# Designing a minibinder against a DUF4164 protein

The target was a DUF4164 domain-containing protein from Pleurocapsales.

Target sequence: MTLEQMQEVLNKMLSVQQELQNSQLKFTESLSELKDDISGLTQSVKRMDKMVARLSISQANFWETQADYYDRLEKVEETQNKIAEILERLTKQEES

Starting binder: VLEAIEEVIRKAEKILSKVRRILKEVEEELKKNKDKDDPPVKENKTRIELLEELIAALEEQIETLKKLYKAFKAQAIAHSIKSN

Structure prediction before any mutation:
């Protein structure tokens, strides 16, 4: 193997390393965008919960289906919590 | 109320689309690495598992929100008719 051949191998190895670093940076950026989007989703869910709660206080006959609305809201909150937990696990894995 | 539910659905659907795209990108990276003992392969398998769980949670949330939207829409129409 000549010095020129050794130089070409080292250049290829550096190129592969750079591609791996770029791939990791892209994934980390995607997680940061997801974090912002999920934070926005959390705020929208909280706003929805407040609006539904105000309706329940102000209208008794509108509230005949209250049990169904409350069950659906509880389910949304449960899935929102699960979404946040999964994102935390993804983030924690990347820090390791 | 209906507008707030629609906003949550819209945001959840947008996030779901992004997560599905990210999952495909991670799956493509896994195909490039055939050595199962490499740390990048193990890390990508964990990423895929978590991303799939996230997709399932988002799909469940969207389904529940759509049912909630229909219930409120039906109630709002009934209330408007009775008020007139």
């Amino acid at each position: 193997m000549t010095l020129e051949q050794m130089q070409e191998v080292l250049n290829k190895m550096l190129s592969v390393q750079q591609e791996l670093q770029n791939s990791q940076l892209k994934f980390t950026e995607s997680l940061s965008e997801l974090k912002d989007d999920i934070s926005g989703l959390t705020q929208s869910v909280k706003r929805m919960d407040k609006m539904v709660a105000r309706l329940s206080i102000s209208q008794a006959n509108f509230w005949e289906t209250q049990a169904d609305y409350y069950d659906r809201l509880e389910k949304v909150e449960e899935t929102q919590n699960k979404i946040a937990e999964i994102l935390e696990r993804l983030t924690k894995q990347e820090e390791s | 109320v209906l507008e707030a539910i629609e906003e949550v659905i819209r945001k959840a659907e947008k996030i779901l689309s992004k997560v599905r795209r990210i999952l495909k990108e991670v799956e493509e990276e896994l195909k490039k690495n055939k050595d199962k003992d490499d740390p990048p392969v193990k890390e990508n398998k964990t990423r895929i598992e978590l991303l799939e769980e996230l997709i399932a949670a988002l799909e469940e949330q969207i389904e529940t929100l759509k049912k909630l939207y229909k219930a409120f829409k039906a109630q709002a129409i009934a209330h408007s008719i009775k008020s007139n």

Every structure and binding outcome described here was computed, not measured.

## 1. E29K and F72W

In the starting binder, E29 hydrogen-bonded to target S23, and F72 lay against target V52, L55, F62 and Y69. The mutant scored level with the start, which remained the current lead. Both new side chains kept those partners, suggesting room for a larger aromatic ring at position 72.

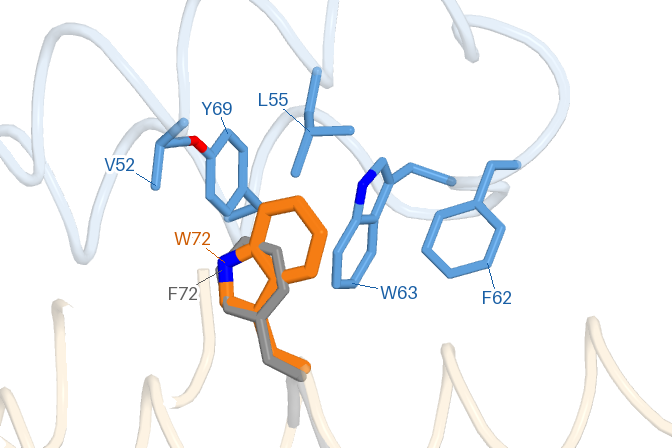
F72W beside target V52, L55, F62 and Y69, with the old side chain gray, the new one orange and target residues blue. These views use one predicted model apiece and draw its polar contacts as dashes; only those that persist from model to model count as bonds in the text.

## 2. E29Y and Q61Y

Binder E29 bonded to target S23, while Q61 hydrogen-bonded to target T79, Q80 and the V76 backbone. This pair was expected to hurt and was dropped. Y29 touched target L20 and S23, and Y61 touched V76, T79, Q80 and I83. Both lost their hydrogen bonds, and either could have been responsible.

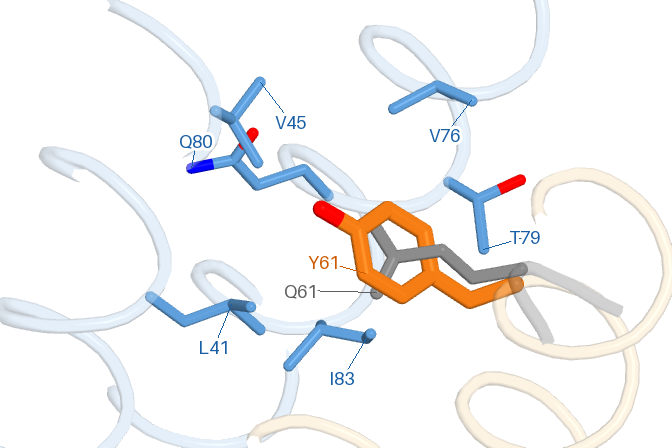
Q61Y with target V76, T79, Q80 and I83.

## 3. E43K and L68I

Binder E43 made a backbone hydrogen bond with target Q93 but sat near the like-charged E94; L68 touched target M48, Y69, R72 and L73. The mutant outperformed the start in silico and became the current lead. K43 formed a salt bridge with target E94 and a hydrogen bond with Q24, while I68 kept only R72 and L73. Turning repulsion into attraction was the likelier explanation, although neither substitution was tested alone.

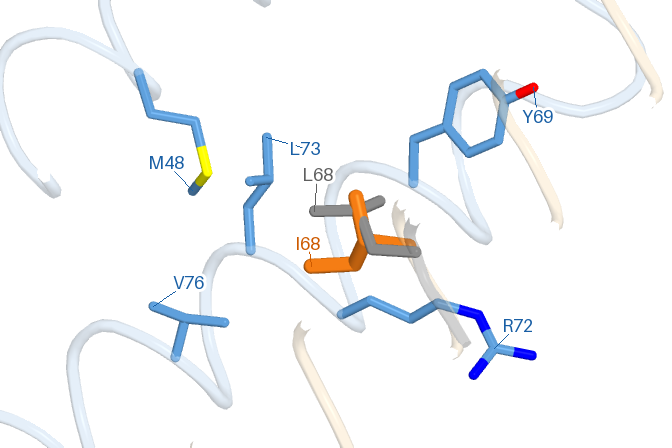
L68I with target M48, Y69, R72 and L73.

## 4. A4V and A71M

Binder A4 rested against target M48 and M51, and A71 against Y69. Enlarging both was predicted to be harmless but no help, so the lead stood. V4 kept the same partners, and M71 added target D68 and R72, charged residues that perhaps offered methionine little.

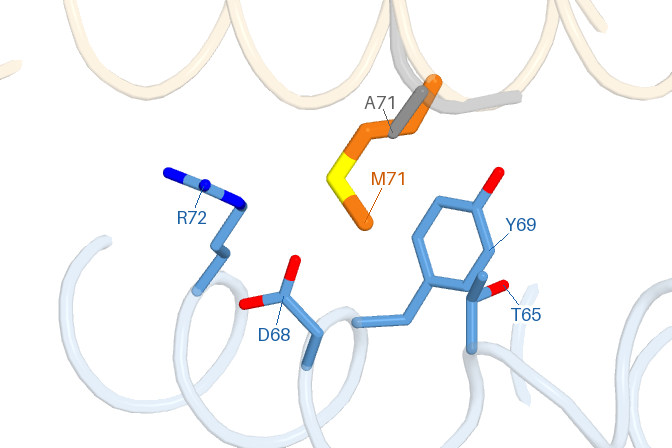
A71M with target T65, D68, Y69 and R72.

## 5. E29R and L50Y

Binder E29 bonded to target S23, and L50 lay against R89 and L90. By the model, the mutant was about as likely to bind as the lead, which was retained. R29 preserved the hydrogen bond, and Y50 extended to target Q93, apparently fitting without adding much.

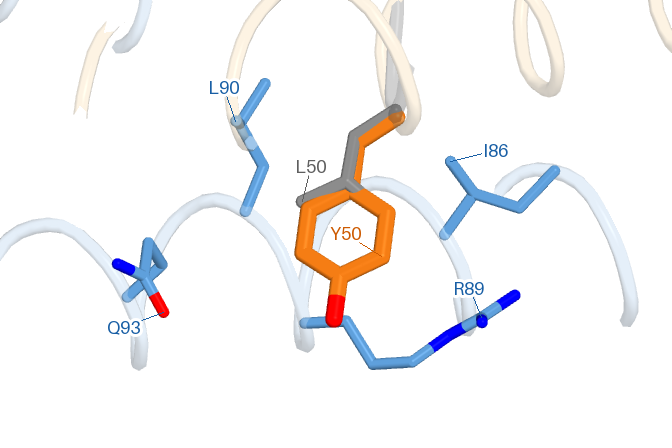
L50Y with target I86, R89, L90 and Q93.

## 6. E7H and K18S

Binder E7 and K18 formed salt bridges with target R47 and D37, respectively. Their replacement made little difference in silico and was not kept. Both bridges vanished, leaving H7 grazing target S44 and S18 grazing L34. The bridges may have contributed little, or a new hydrogen bond from binder Q75 to target Y69 compensated.

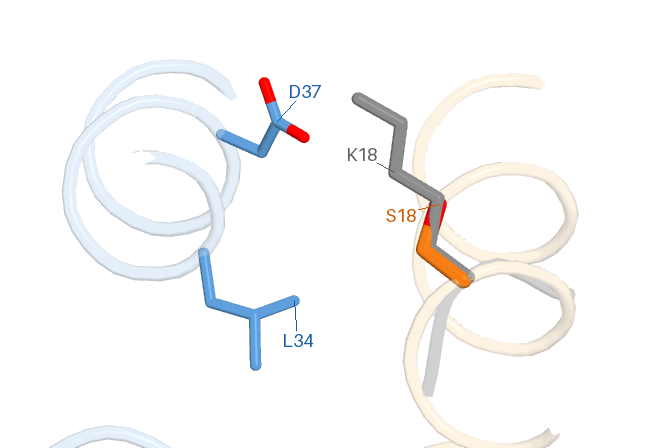
K18S with target L34 and D37.

## 7. I5L and R47W

Binder I5 touched target M48, while binder R47 lay on target F27, hydrogen-bonded to Q24 and paired with E94. The mutant scored far below the current lead. L5 still met M48. W47 gained hydrophobic contacts with target L31 and L90 but lost both polar bonds, and binder K43 also lost its bridge to E94. Leaving that acid without either partner was probably costly.

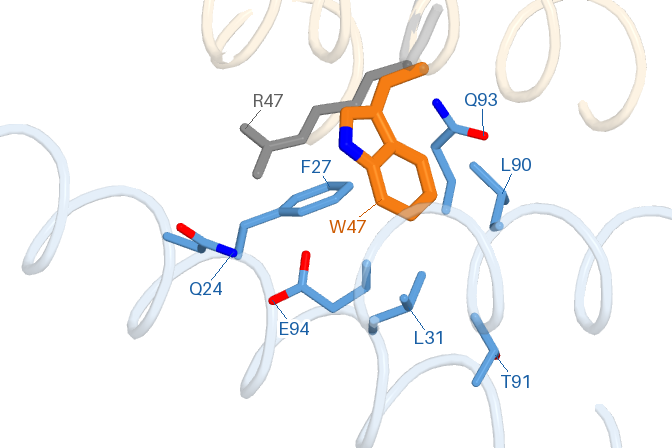
Binder R47W with target Q24, F27, L31, L90 and E94.

## 8. K43E and L54Y

Binder K43 engaged target Q24 and E94, and L54 sat against I83 and I86. The model made this mutant much less likely to bind, and it was discarded. E43 only brushed Q24, Y54 added target L87, and binder E60 lost salt bridges to target K75 and K82. Both the reversed charge and the bulkier ring were plausible causes.

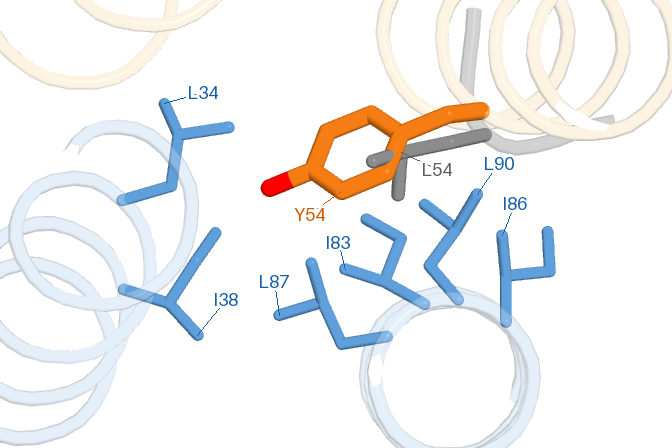
L54Y with target I83, I86 and L87.

## 9. V1I and L54Y

Binder V1 touched target M51 and L55, and L54 again started against I83 and I86. The pair was predicted to be very harmful, leaving the lead unchanged. I1 added target V52, while Y54 reached L34 and I38, and binder E53 and Q61 lost contact with target I86 and I83, respectively. Two large setbacks sharing L54Y suggested that tyrosine was too bulky or polar for this aliphatic patch.

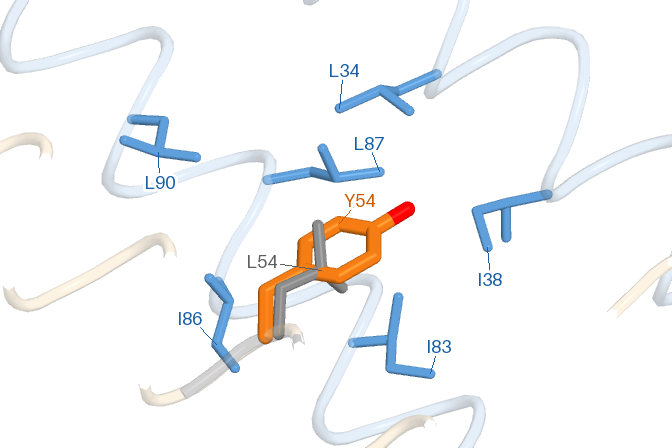
L54Y with target L34, I38, I83 and I86.

## 10. Q61F and H79N

Binder Q61 hydrogen-bonded to target Q80 and the V76 backbone and touched T79 and I83; H79 only skimmed target Q59. The mutant scored above the current lead and replaced it. F61 gave up the hydrogen bonds but spanned target L41, V45, V76, T79 and Q80, while N79 met target N61. Hydrophobic packing across two target helices may have helped. The earlier tyrosine had not engaged L41 or V45, perhaps because of its hydroxyl, though the accompanying substitutions differed.

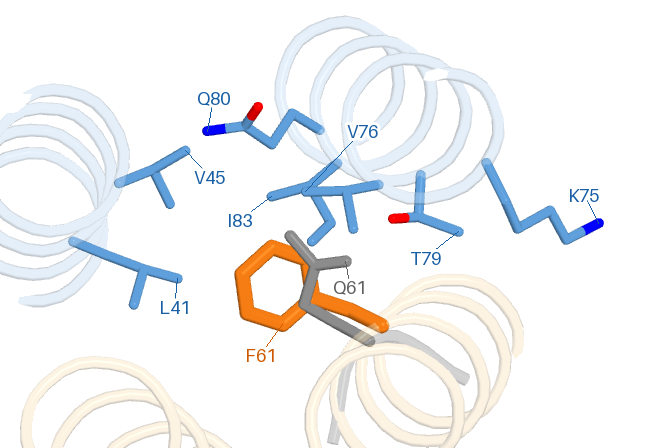
Q61F with target L41, V45, V76, T79 and Q80.

## 11. N33D and A76M

Binder N33 had no consistent target partner, and A76 scarcely reached target F62. These substitutions were expected to help, and the mutant became the current lead. M76 settled against F62, while D33 stayed off the interface. Methionine's longer, flexible chain suits aromatic rings and probably explained the gain, though a contribution from D33 could not be excluded.

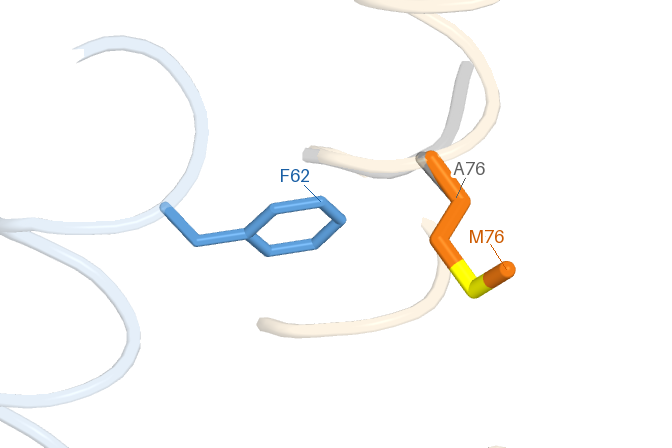
A76M with target F62.

## 12. E29Q and A78K

Binder E29 bonded to target S23, whereas A78 made no lasting contact. The mutant scored on a par with the lead and was set aside. Neither new residue engaged the target consistently, so the S23 bond appeared dispensable.

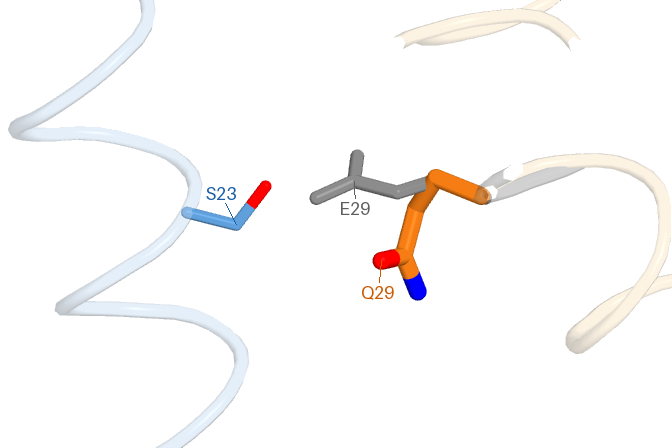
E29Q with target S23.

## 13. V8A and F72V

Binder V8 touched target S44, V45 and M48, and F72 nestled among V52, L55, F62, T65 and Y69. Shrinking both gave a mutant that underperformed the lead in silico. A8 only grazed target L41 and S44, and V72 exchanged its former partners for target W63. Lost packing at either site could have accounted for the decline.

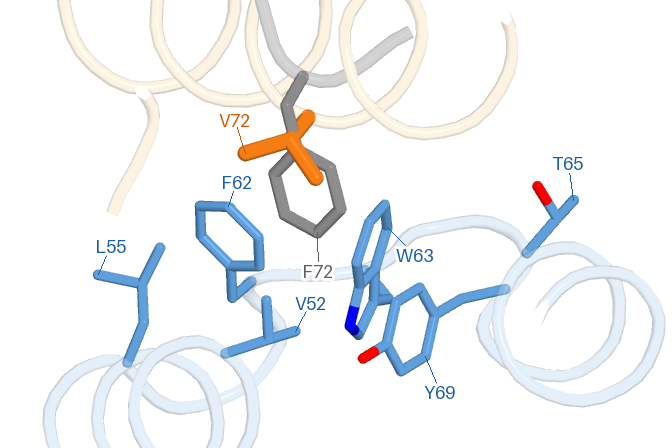
F72V with target V52, L55, F62, W63 and Y69.

## 14. A4V and F72V

Binder A4 touched target M48, and F72 filled the patch around target F62 and Y69. This combination was less likely to bind than the lead, by the model. V4 added target R47 and M51, but V72 again met only W63. Since A4V had been tolerated earlier, suspicion fell on the missing ring.

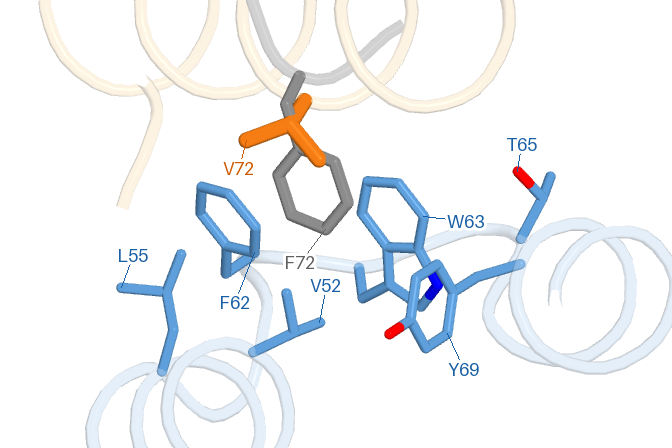
F72V with target F62, W63, T65 and Y69.

## 15. A71M and F72V

Binder A71 lightly touched target T65 and D68, beside F72 in its patch. The substitutions were predicted to be harmful and were not adopted. M71 reached target W63, D68, Y69 and R72, while V72 touched only W63. All three F72V mutants had fallen behind, suggesting that added contacts could not replace the aromatic side chain.

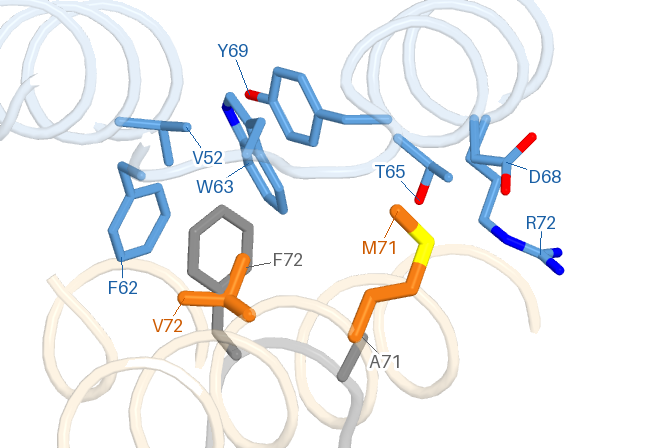
F72V and A71M with target F62, W63, D68, Y69 and R72.

## 16. N44D and L50I

Binder N44 had no stable target contact, and L50 lay against target R89 and L90. The mutant scored below the current lead. D44 remained unengaged, I50 kept only L90, and binder K43 lost its backbone hydrogen bond with target Q93. As tyrosine had been tolerated at 50, branching near the backbone seemed a likelier problem than size, though aspartate might also have weakened the binder's helix.

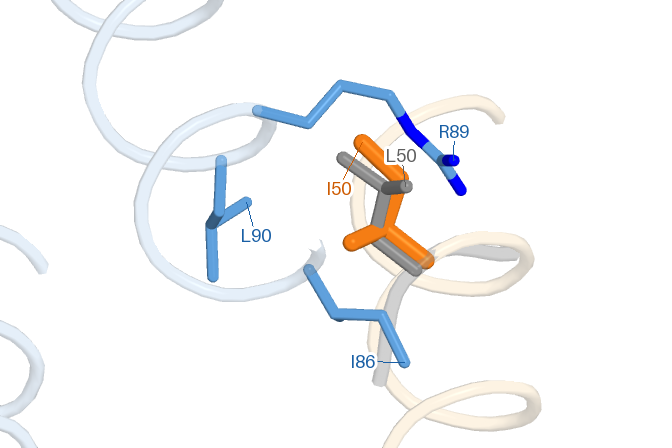
L50I with target I86, R89 and L90.

## The final design

The best design was mutant 11, carrying E43K, L68I, Q61F, H79N, N33D and A76M. It scored far above the start, with a confidently predicted interface.

Final binder: VLEAIEEVIRKAEKILSKVRRILKEVEEELKKDKDKDDPPVKKNKTRIELLEELIAALEEFIETLKKIYKAFKAQMIANSIKSN

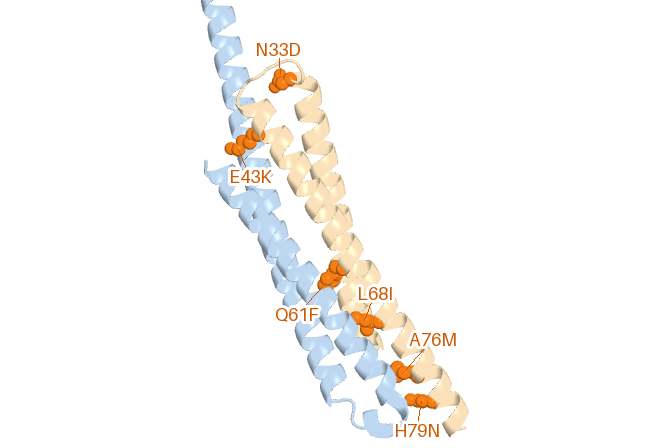
The final complex, with the target pale blue, the binder pale orange and side chains that differ from the start as orange spheres.

## What this target wanted from a binder

The predictions favored a long hydrophobic face on two binder helices. On the first, V8, I15, V19 and I22 followed the target from M48 to F27. On the second, the preferred designs had leucine at 54 against target I83 and I86, phenylalanine at 61 between target helices, a large aromatic at 72, and methionine at 76 against target F62. They also placed positive side chains at binder positions 43 and 47, near target E94 and Q24.

Binder position 29 accepted several polar residues, and the salt bridges from 7 and 18 appeared expendable. Because substitutions came in pairs, the clearest warnings were the repeated ones: tyrosine at 54 and valine at 72. More tentatively, the predictions favored avoiding an acid at 43, tryptophan at 47, isoleucine at 50 and tyrosine at 61.